The site on this DUF2190 family protein from Desulfovibrionaceae poses a mixed chemical problem: its strands and loops present aliphatic side chains, exposed backbone and charged groups close together. A binder has to cover the greasy parts without leaving buried polar groups unpaired. The starting point is a 71-residue minibinder. All structures here are models, and the effects on binding are estimates that no experiment has tested.

Target: MSYNDYGIGSHPTAQDIVDGRRVEFNASGHVVYAPATRLGVGVSRISQKSGEDIGVAYWNKPGTHHIEVKGAIDIGDQVFAAANGTVSVLPAAAGDYVKVGVALEASAEDGDVIEVLPVESGKIVNVAA

Starting binder: SYYGMERYSAVVDGHEVDVFIDKYDEDYYPVYILILVDGKYIVIKLMVPKTVSVDEIVEALRKAGLPLEKV

Predicted complex (target, then binder):
């Protein structure tokens, strides 16, 4: 294995995971979807059933990530953590939001998987009340 | 820093410009040029054959008017 492969690891899942979701490890070290409040450790590769091993592309993986969207997104939008490992544009509601990166593709609807450049991943952006 | 990508930045006419050069692919450098305008990025993607070096890409962009500095 070369150093260039360090960005992708194999880990057991604790739920069904579809391709292209932000994920994190639960208390047992198993892969679950990352919530809207956390960046996660990376993005799932290939869909797997609960209990099977899944590839996780860590945020420090070379290149970009492909992540499922929630709502409409335009090319160049900054994107933020959304529910169940998805990404969305910055919500209008007051709160703290976790930046994931910049959209390199557009999407008109939920469920599309788009290319995301991981820019300032993990930065907290506050929306005032 | 962006593991496996090189990042360069500049300010041109008051606009932040970021350039990311992805080194992972065997045959090409994907080059992402992000220009911040009114809170949104204009995105330009170039696919440069690896017969052209990263230094040559950066110098060509500098000659084109982007005073890039490595981040």
């Amino acid at each position: 294995m070369s150093y260039n492969d360090y960005g992708i690891g194999s880990h057991p899942t604790a739920q069904d995971i579809v391709d292209g979701r932000r994920v994190e490890f639960n208390a047992s070290g198993h892969v679950v979807y990352a919530p809207a409040t956390r960046l996660g450790v990376g993005v799932s590769r290939i869909s797997q059933k609960s209990g099977e091993d899944i590839g996780v592309a860590y945020w420090n993986k070379p290149g970009t990530h492909h992540i499922e969207v929630k709502g409409a997104i335009d090319i160049g939008d900054q994107v933020f953590a959304a529910a169940n490992g998805t990404v969305s544009v910055l919500p209008a509601a007051a709160g703290d939001y976790v930046k994931v990166g910049v959209a390199l593709e557009a999407s008109a609807e939920d469920g599309d998987v788009i290319e995301v450049l991981p820019v300032e991943s993990g930065k907290i952006v506050n929306v005032a009340a | 820093s962006y593991y496996g990508m090189e990042r360069y930045s500049a300010v041109v006419d008051g606009h932040e410009v970021d350039v990311f050069i992805d080194k992972y692919d065997e045959d090409y450098y994907p080059v992402y040029i992000l220009i911040l305008v009114d809170g949104k990025y204009i995105v330009i993607k170039l696919m440069v054959p690896k017969t052209v070096s990263v230094d040559e890409i950066v110098e060509a962009l500098r000659k084109a008017g982007l005073p890039l500095e490595k981040v």

The binder lays a four-stranded sheet against the site, with its Tyr41 hydrogen-bonded backbone to backbone with target Gly76. Each candidate edits the incumbent, meaning the best binder so far.

Edit Met5→Glu; predicted standing against the incumbent: outperforms it. On strand 1, methionine rests against target Gly63 and Leu117, whereas glutamate hydrogen-bonds to the Gly63 backbone, plausibly a better use of an exposed peptide group. Binder Arg7 and Tyr41 gain hydrogen bonds to the target's Pro118 backbone and Lys99, respectively, although binder Glu16 nears the like-charged target Glu120. Glu5 is kept.

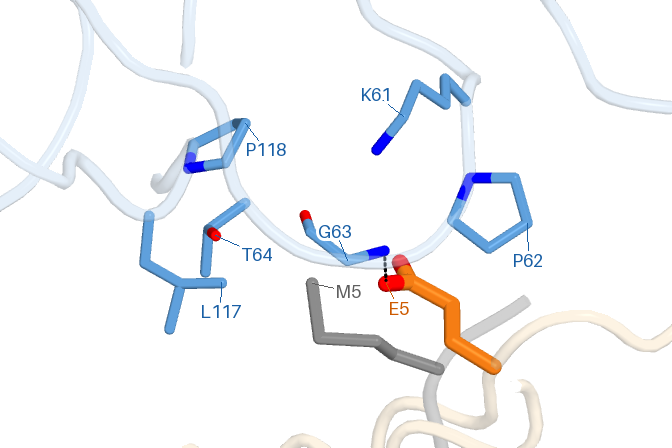
Met5→Glu near target Gly63 and Leu117, with the old side chain gray, the new one orange and target residues blue. Only one of the repeated predictions is pictured each time, with dashes for its possible hydrogen bonds; the description keeps to bonds found in a majority of the models.

The Lys45→Arg variant should bind about as well as the incumbent. On strand 4, lysine has no lasting partner, while arginine forms a salt bridge with target Glu115. Losses elsewhere, including binder Arg7's hydrogen bond and binder Phe20's contact with target Leu117, may cancel the gain. The incumbent stays.

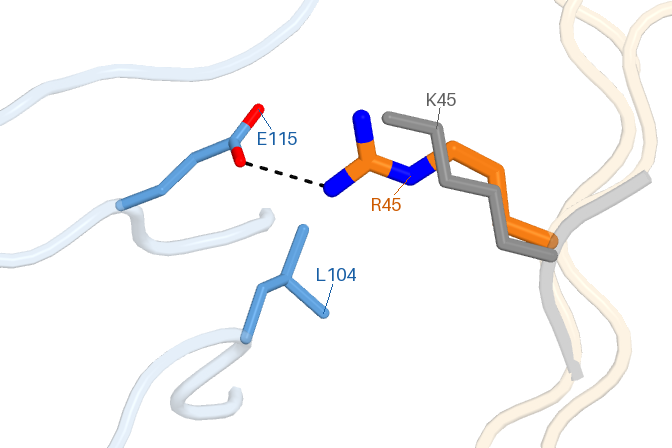
Lys45→Arg near target Leu104 and Glu115.

Versus the incumbent, the candidate with Glu5→Leu, Lys40→Leu and Val43→Leu is predicted to be a far weaker binder. It gives up the hydrogen bond to target Gly63 and, on strand 4, a salt bridge to target Asp77, while reshaping the side chain against target Ile75 and Leu104. No reliable bound arrangement emerges, and blame cannot be divided. The edits are dropped.

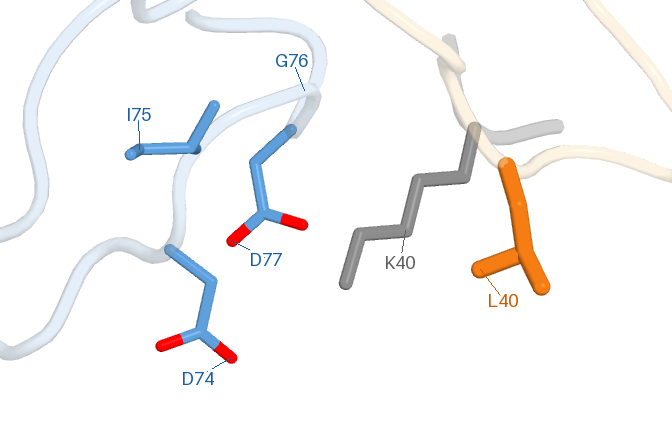
Lys40→Leu overlaid on the earlier design's pose, near target Asp74 and Asp77.

Edits Leu34→Lys and Val43→Ala; predicted standing: far below the incumbent. Leu34, on strand 3, covers target Val102 and Leu117, and Val43 covers target Ile75 and Leu104. The variant cannot be placed with confidence and is discarded. Burying a charge and shrinking a nonpolar contact are both plausible costs.

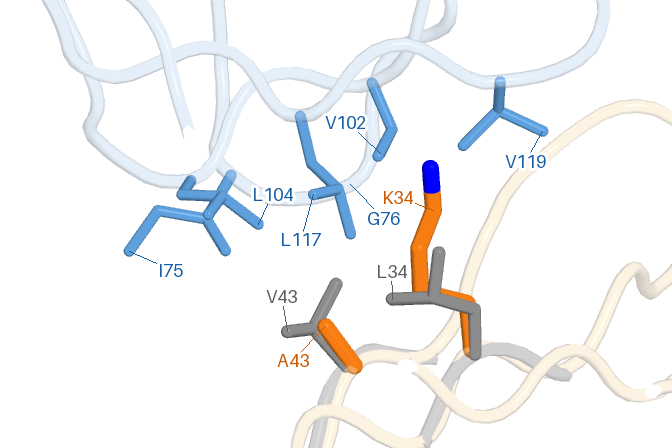
Leu34→Lys and Val43→Ala overlaid on the earlier pose, near target Ile75, Val102, Leu104 and Leu117.

The candidate with Glu16→Tyr, Phe20→Met and Lys40→His should bind less tightly than the incumbent. On strand 2, Tyr16 removes the like-charge pairing with target Glu120 but finds no partner, and Met20 touches target Gly63 and Leu117 where phenylalanine spans Leu117 and Val119. His40 replaces the salt bridge to target Asp77 with a hydrogen bond. Histidine is mostly neutral, so lost charge may contribute. None is kept.

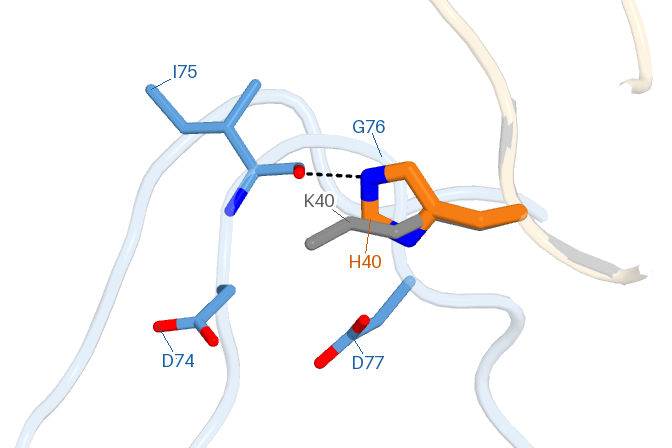
Lys40→His near target Asp74 and Asp77.

Versus the incumbent, Pro67→Asp is expected to give an equally good binder. Neither side chain at this loop position engages the target, and proline stays.

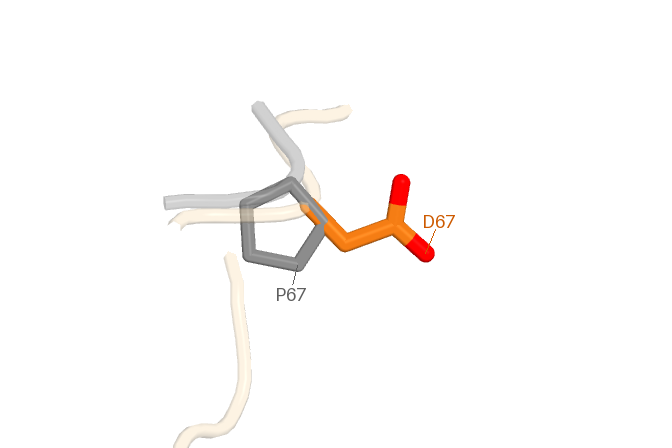
Pro67→Asp, with no target residue near enough to draw.

Edits Arg7→Val, Asp18→Val and Tyr24→Asn; predicted standing: underperforms the incumbent. Val7 cannot supply arginine's hydrogen bond to the target Pro118 backbone. On strand 2, Val18, like aspartate, makes no stable contact, and position 24 moves from target Tyr6 to Pro62. The lost bond and lost aromatic contact are both suspects, and the set is dropped.

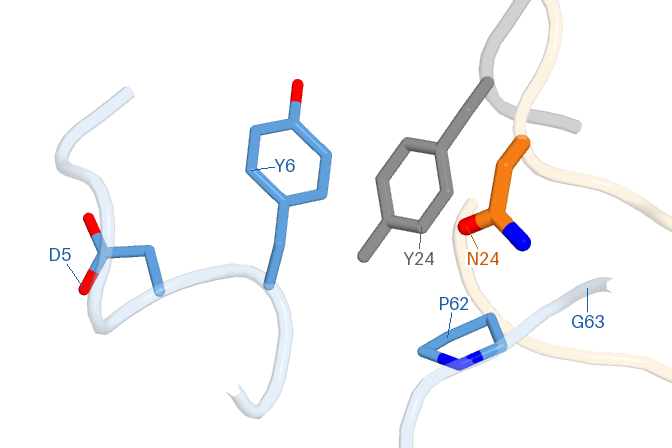
Tyr24→Asn near target Tyr6 and Pro62.

The variant with Lys45→Arg and Met47→Ser should bind more tightly than the incumbent. Arg45 again pairs with target Glu115, and binder Asp22 gains a hydrogen bond to the target Gly63 backbone, while binder Arg7 and Tyr24 release target Pro118 and Tyr6. Since Arg45 alone changes little, Ser47 appears to matter, alone or in combination. The contacts do not say why, as neither residue at this strand 4 position engages the target. Both edits are kept.

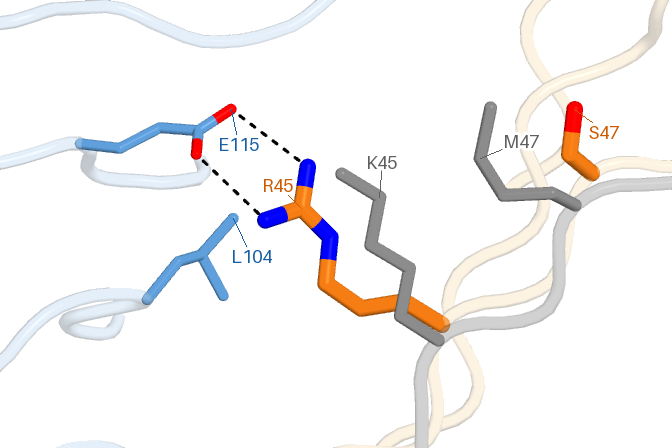
Lys45→Arg and Met47→Ser, with target Leu104 and Glu115.

Versus the incumbent, the Asp22→Gln variant is predicted to be about as good a binder. Glutamine preserves this strand 2 hydrogen bond to target Gly63 and also leans on that residue, apparently to little benefit. Aspartate stays.

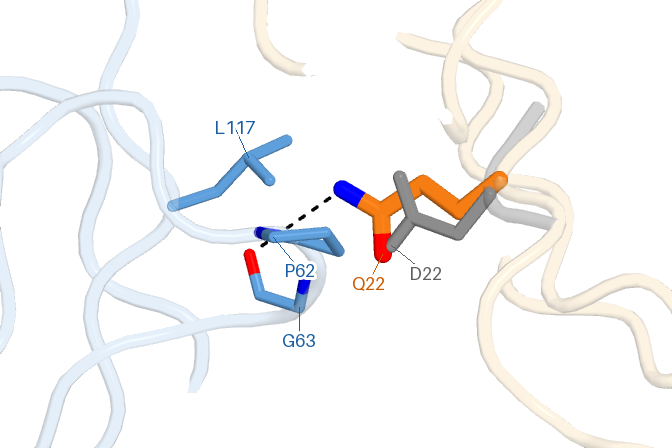
Asp22→Gln near target Pro62, Gly63 and Leu117.

Edits Asp18→Leu, Phe20→Ile and Asp22→Gln; predicted standing: ahead of the incumbent. Leu18 reaches target Val119, which aspartate does not, while Ile20 keeps target Leu117 and releases Val119. Gln22 behaves as before, and binder Arg7 regains the target Pro118 backbone. Two aliphatic side chains may cover this patch better than one ring, though neither is tested alone. All three go forward.

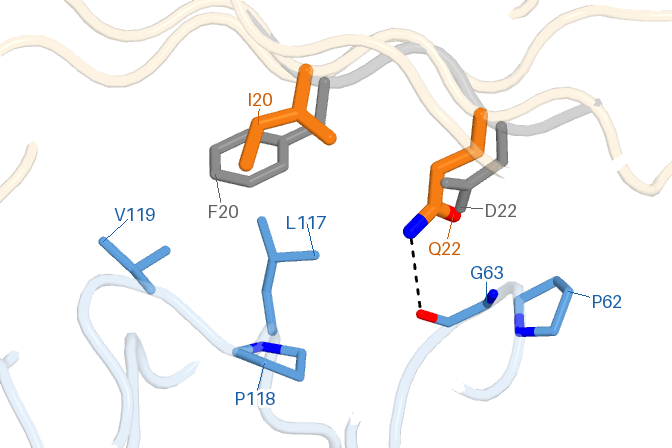
Asp22→Gln and Phe20→Ile near target Gly63, Leu117 and Val119.

The Tyr3→Lys variant should bind as well as the incumbent. On strand 1, tyrosine only grazes target Pro62, so there seems little to lose. Lysine finds no partner, and binder Tyr2 settles against that proline. The edit is not kept.

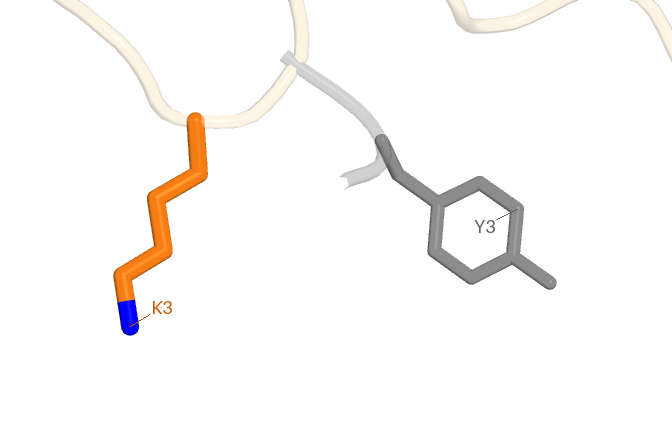
Tyr3→Lys, with the old binder overlaid on the new pose and no target residue near enough to draw.

Versus the incumbent, the candidate with Ile20→Arg and Tyr24→Glu is expected to be an equally good binder. Arg20 trades contact with target Leu117 for a hydrogen bond to the Pro118 backbone, which binder Arg7 loses. Glu24 retains target Pro62 but not Gly63. Packing elsewhere is both gained and lost, suggesting an even exchange. The incumbent stays.

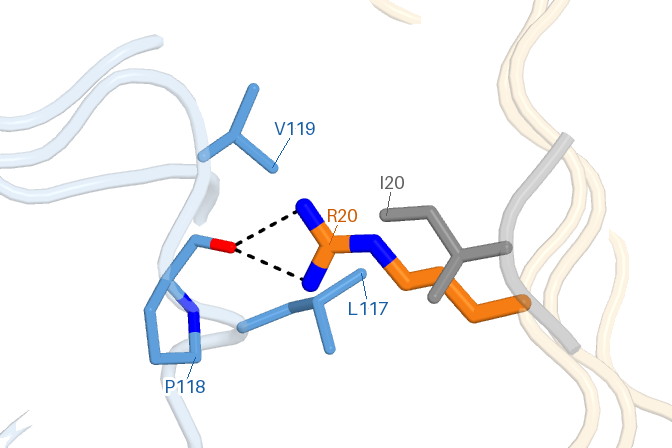
Ile20→Arg near target Leu117, Pro118 and Val119.

Edits Leu18→Glu and Arg45→Gln; predicted standing: behind the incumbent. Glutamate merely brushes target Val119, which leucine covers, and glutamine loses the salt bridge to target Glu115. Binder Glu16 also nears target Glu120 again. Poorer packing and a more negative binder beside acidic residues could both hurt. Neither edit is kept.

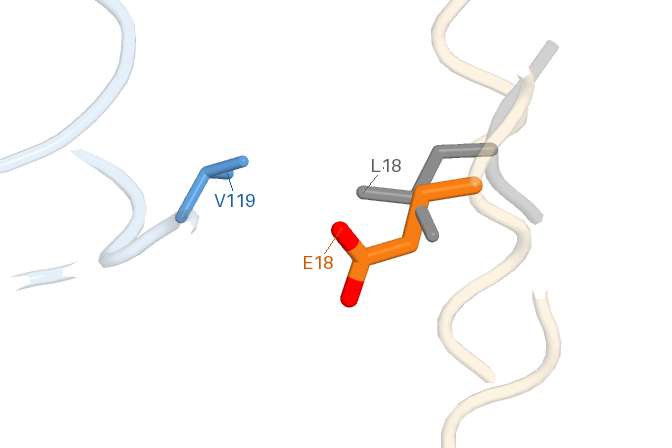
Leu18→Glu near target Val119.

The variant with Gln22→Leu and Tyr24→Glu should bind about as tightly as the incumbent. Leu22 stays against target Gly63 without glutamine's hydrogen bond. Glu24 only skims target Lys61 and Pro62, where tyrosine rests on Pro62 and Gly63, and binder Glu5 picks up contact with that proline. The pair is set aside.

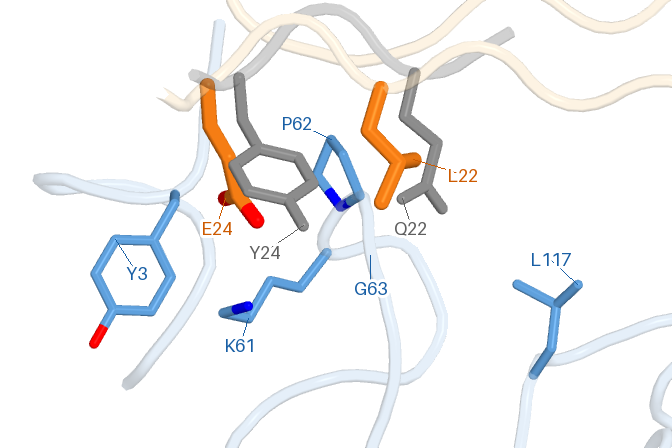
Tyr24→Glu and Gln22→Leu near target Lys61, Pro62 and Gly63.

Versus the incumbent, the candidate with Leu18→Lys and Leu34→Lys is predicted to be a far weaker binder. The leucines cover target Val119 and Leu117, respectively, and with lysines no dependable pose is found. Both candidates containing Lys34 fare badly, suggesting that charge is unwelcome there, though neither isolates it. The pair is dropped.

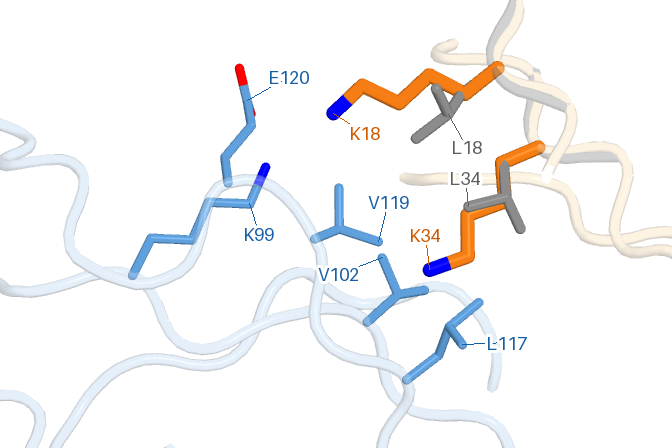
Leu34→Lys and Leu18→Lys overlaid on the earlier pose, near target Val102, Leu117 and Val119.

Edit Gln22→Leu alone; predicted standing against the incumbent: outperforms it. Leucine again sheds the hydrogen bond but stays on target Gly63. Binder Tyr2 takes over target Pro62 and Gly63 from binder Tyr24, and binder Glu5 also meets the proline, while binder Leu34 leaves target Leu117. Glycine has no side chain, which may let nonpolar groups nestle against this loop. The earlier pairing with Tyr24→Glu brings no gain, suggesting that Glu24 cancels the benefit. Leu22 is kept.

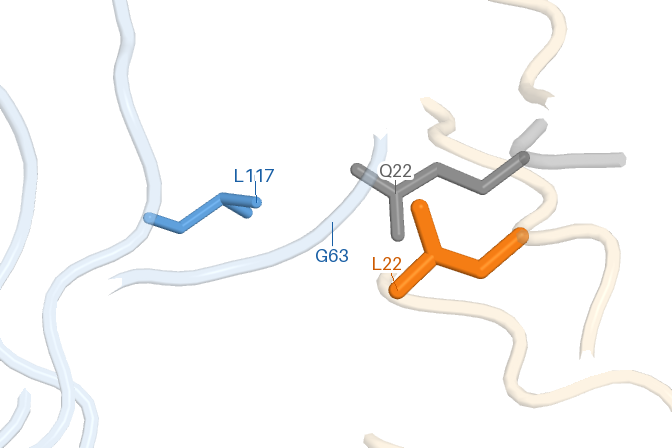
Gln22→Leu near target Gly63 and Leu117.

The Glu5→Pro variant should bind far less tightly than the incumbent. Proline loses both the contact with target Pro62 and the hydrogen bond to the Gly63 backbone. Binder Tyr2 and Leu18 disengage too, despite new packing by binder Leu22 and Tyr24. Lacking an amide hydrogen, proline may also distort strand 1. Glutamate stays.

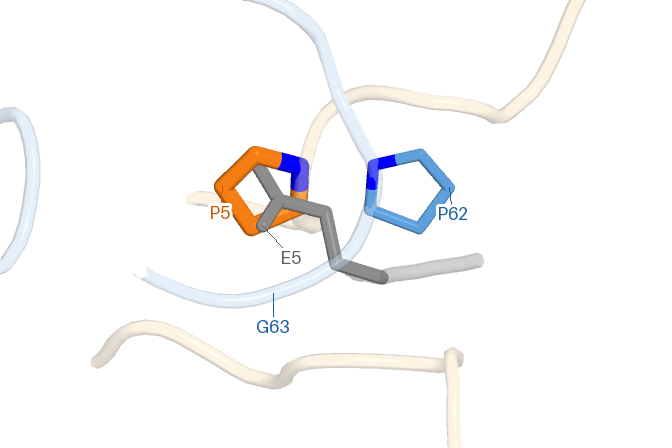
Glu5→Pro near target Pro62 and Gly63.

The best design carries Met5→Glu, Asp18→Leu, Phe20→Ile, Asp22→Leu, Lys45→Arg and Met47→Ser, and is predicted to bind far better than the start.

Final binder: SYYGEERYSAVVDGHEVLVIILKYDEDYYPVYILILVDGKYIVIRLSVPKTVSVDEIVEALRKAGLPLEKV

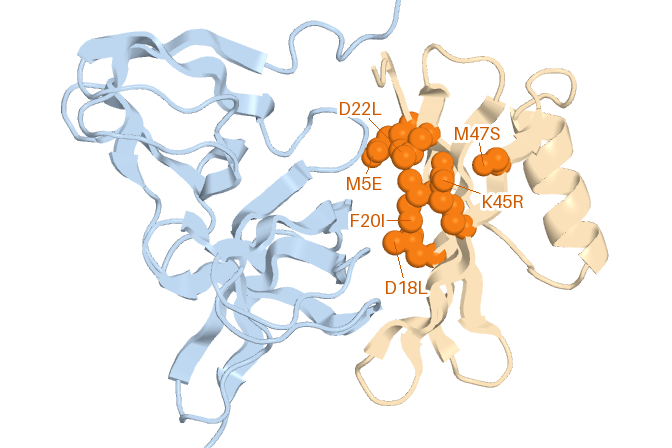
The final complex, with the target pale blue, the binder pale orange and side chains that differ from the start as orange spheres.

At the target's Pro62–Gly63 loop, the predictions favor a hydrogen bond to the backbone from binder Glu5, with binder Tyr2 and Leu22 packed alongside. Over the target's aliphatic patch, they favor nonpolar cover: binder Leu18 on Val119, Ile20 on Leu117, Tyr32 on Leu104 and Leu117, and Val43 on Ile75. Polar contacts complete the modeled interface, with binder Lys40 facing target Asp74 and Asp77, Tyr41 bonding to target Gly76 and Lys99, and Arg7 reaching the target Pro118 backbone. Binder Arg45 is favored together with Ser47, though its salt bridge is not among the final contacts. The predictions argue against proline at binder position 5 and, less certainly because the edits come in groups, against charge at 18 or 34 and loss of the positive charge at 40.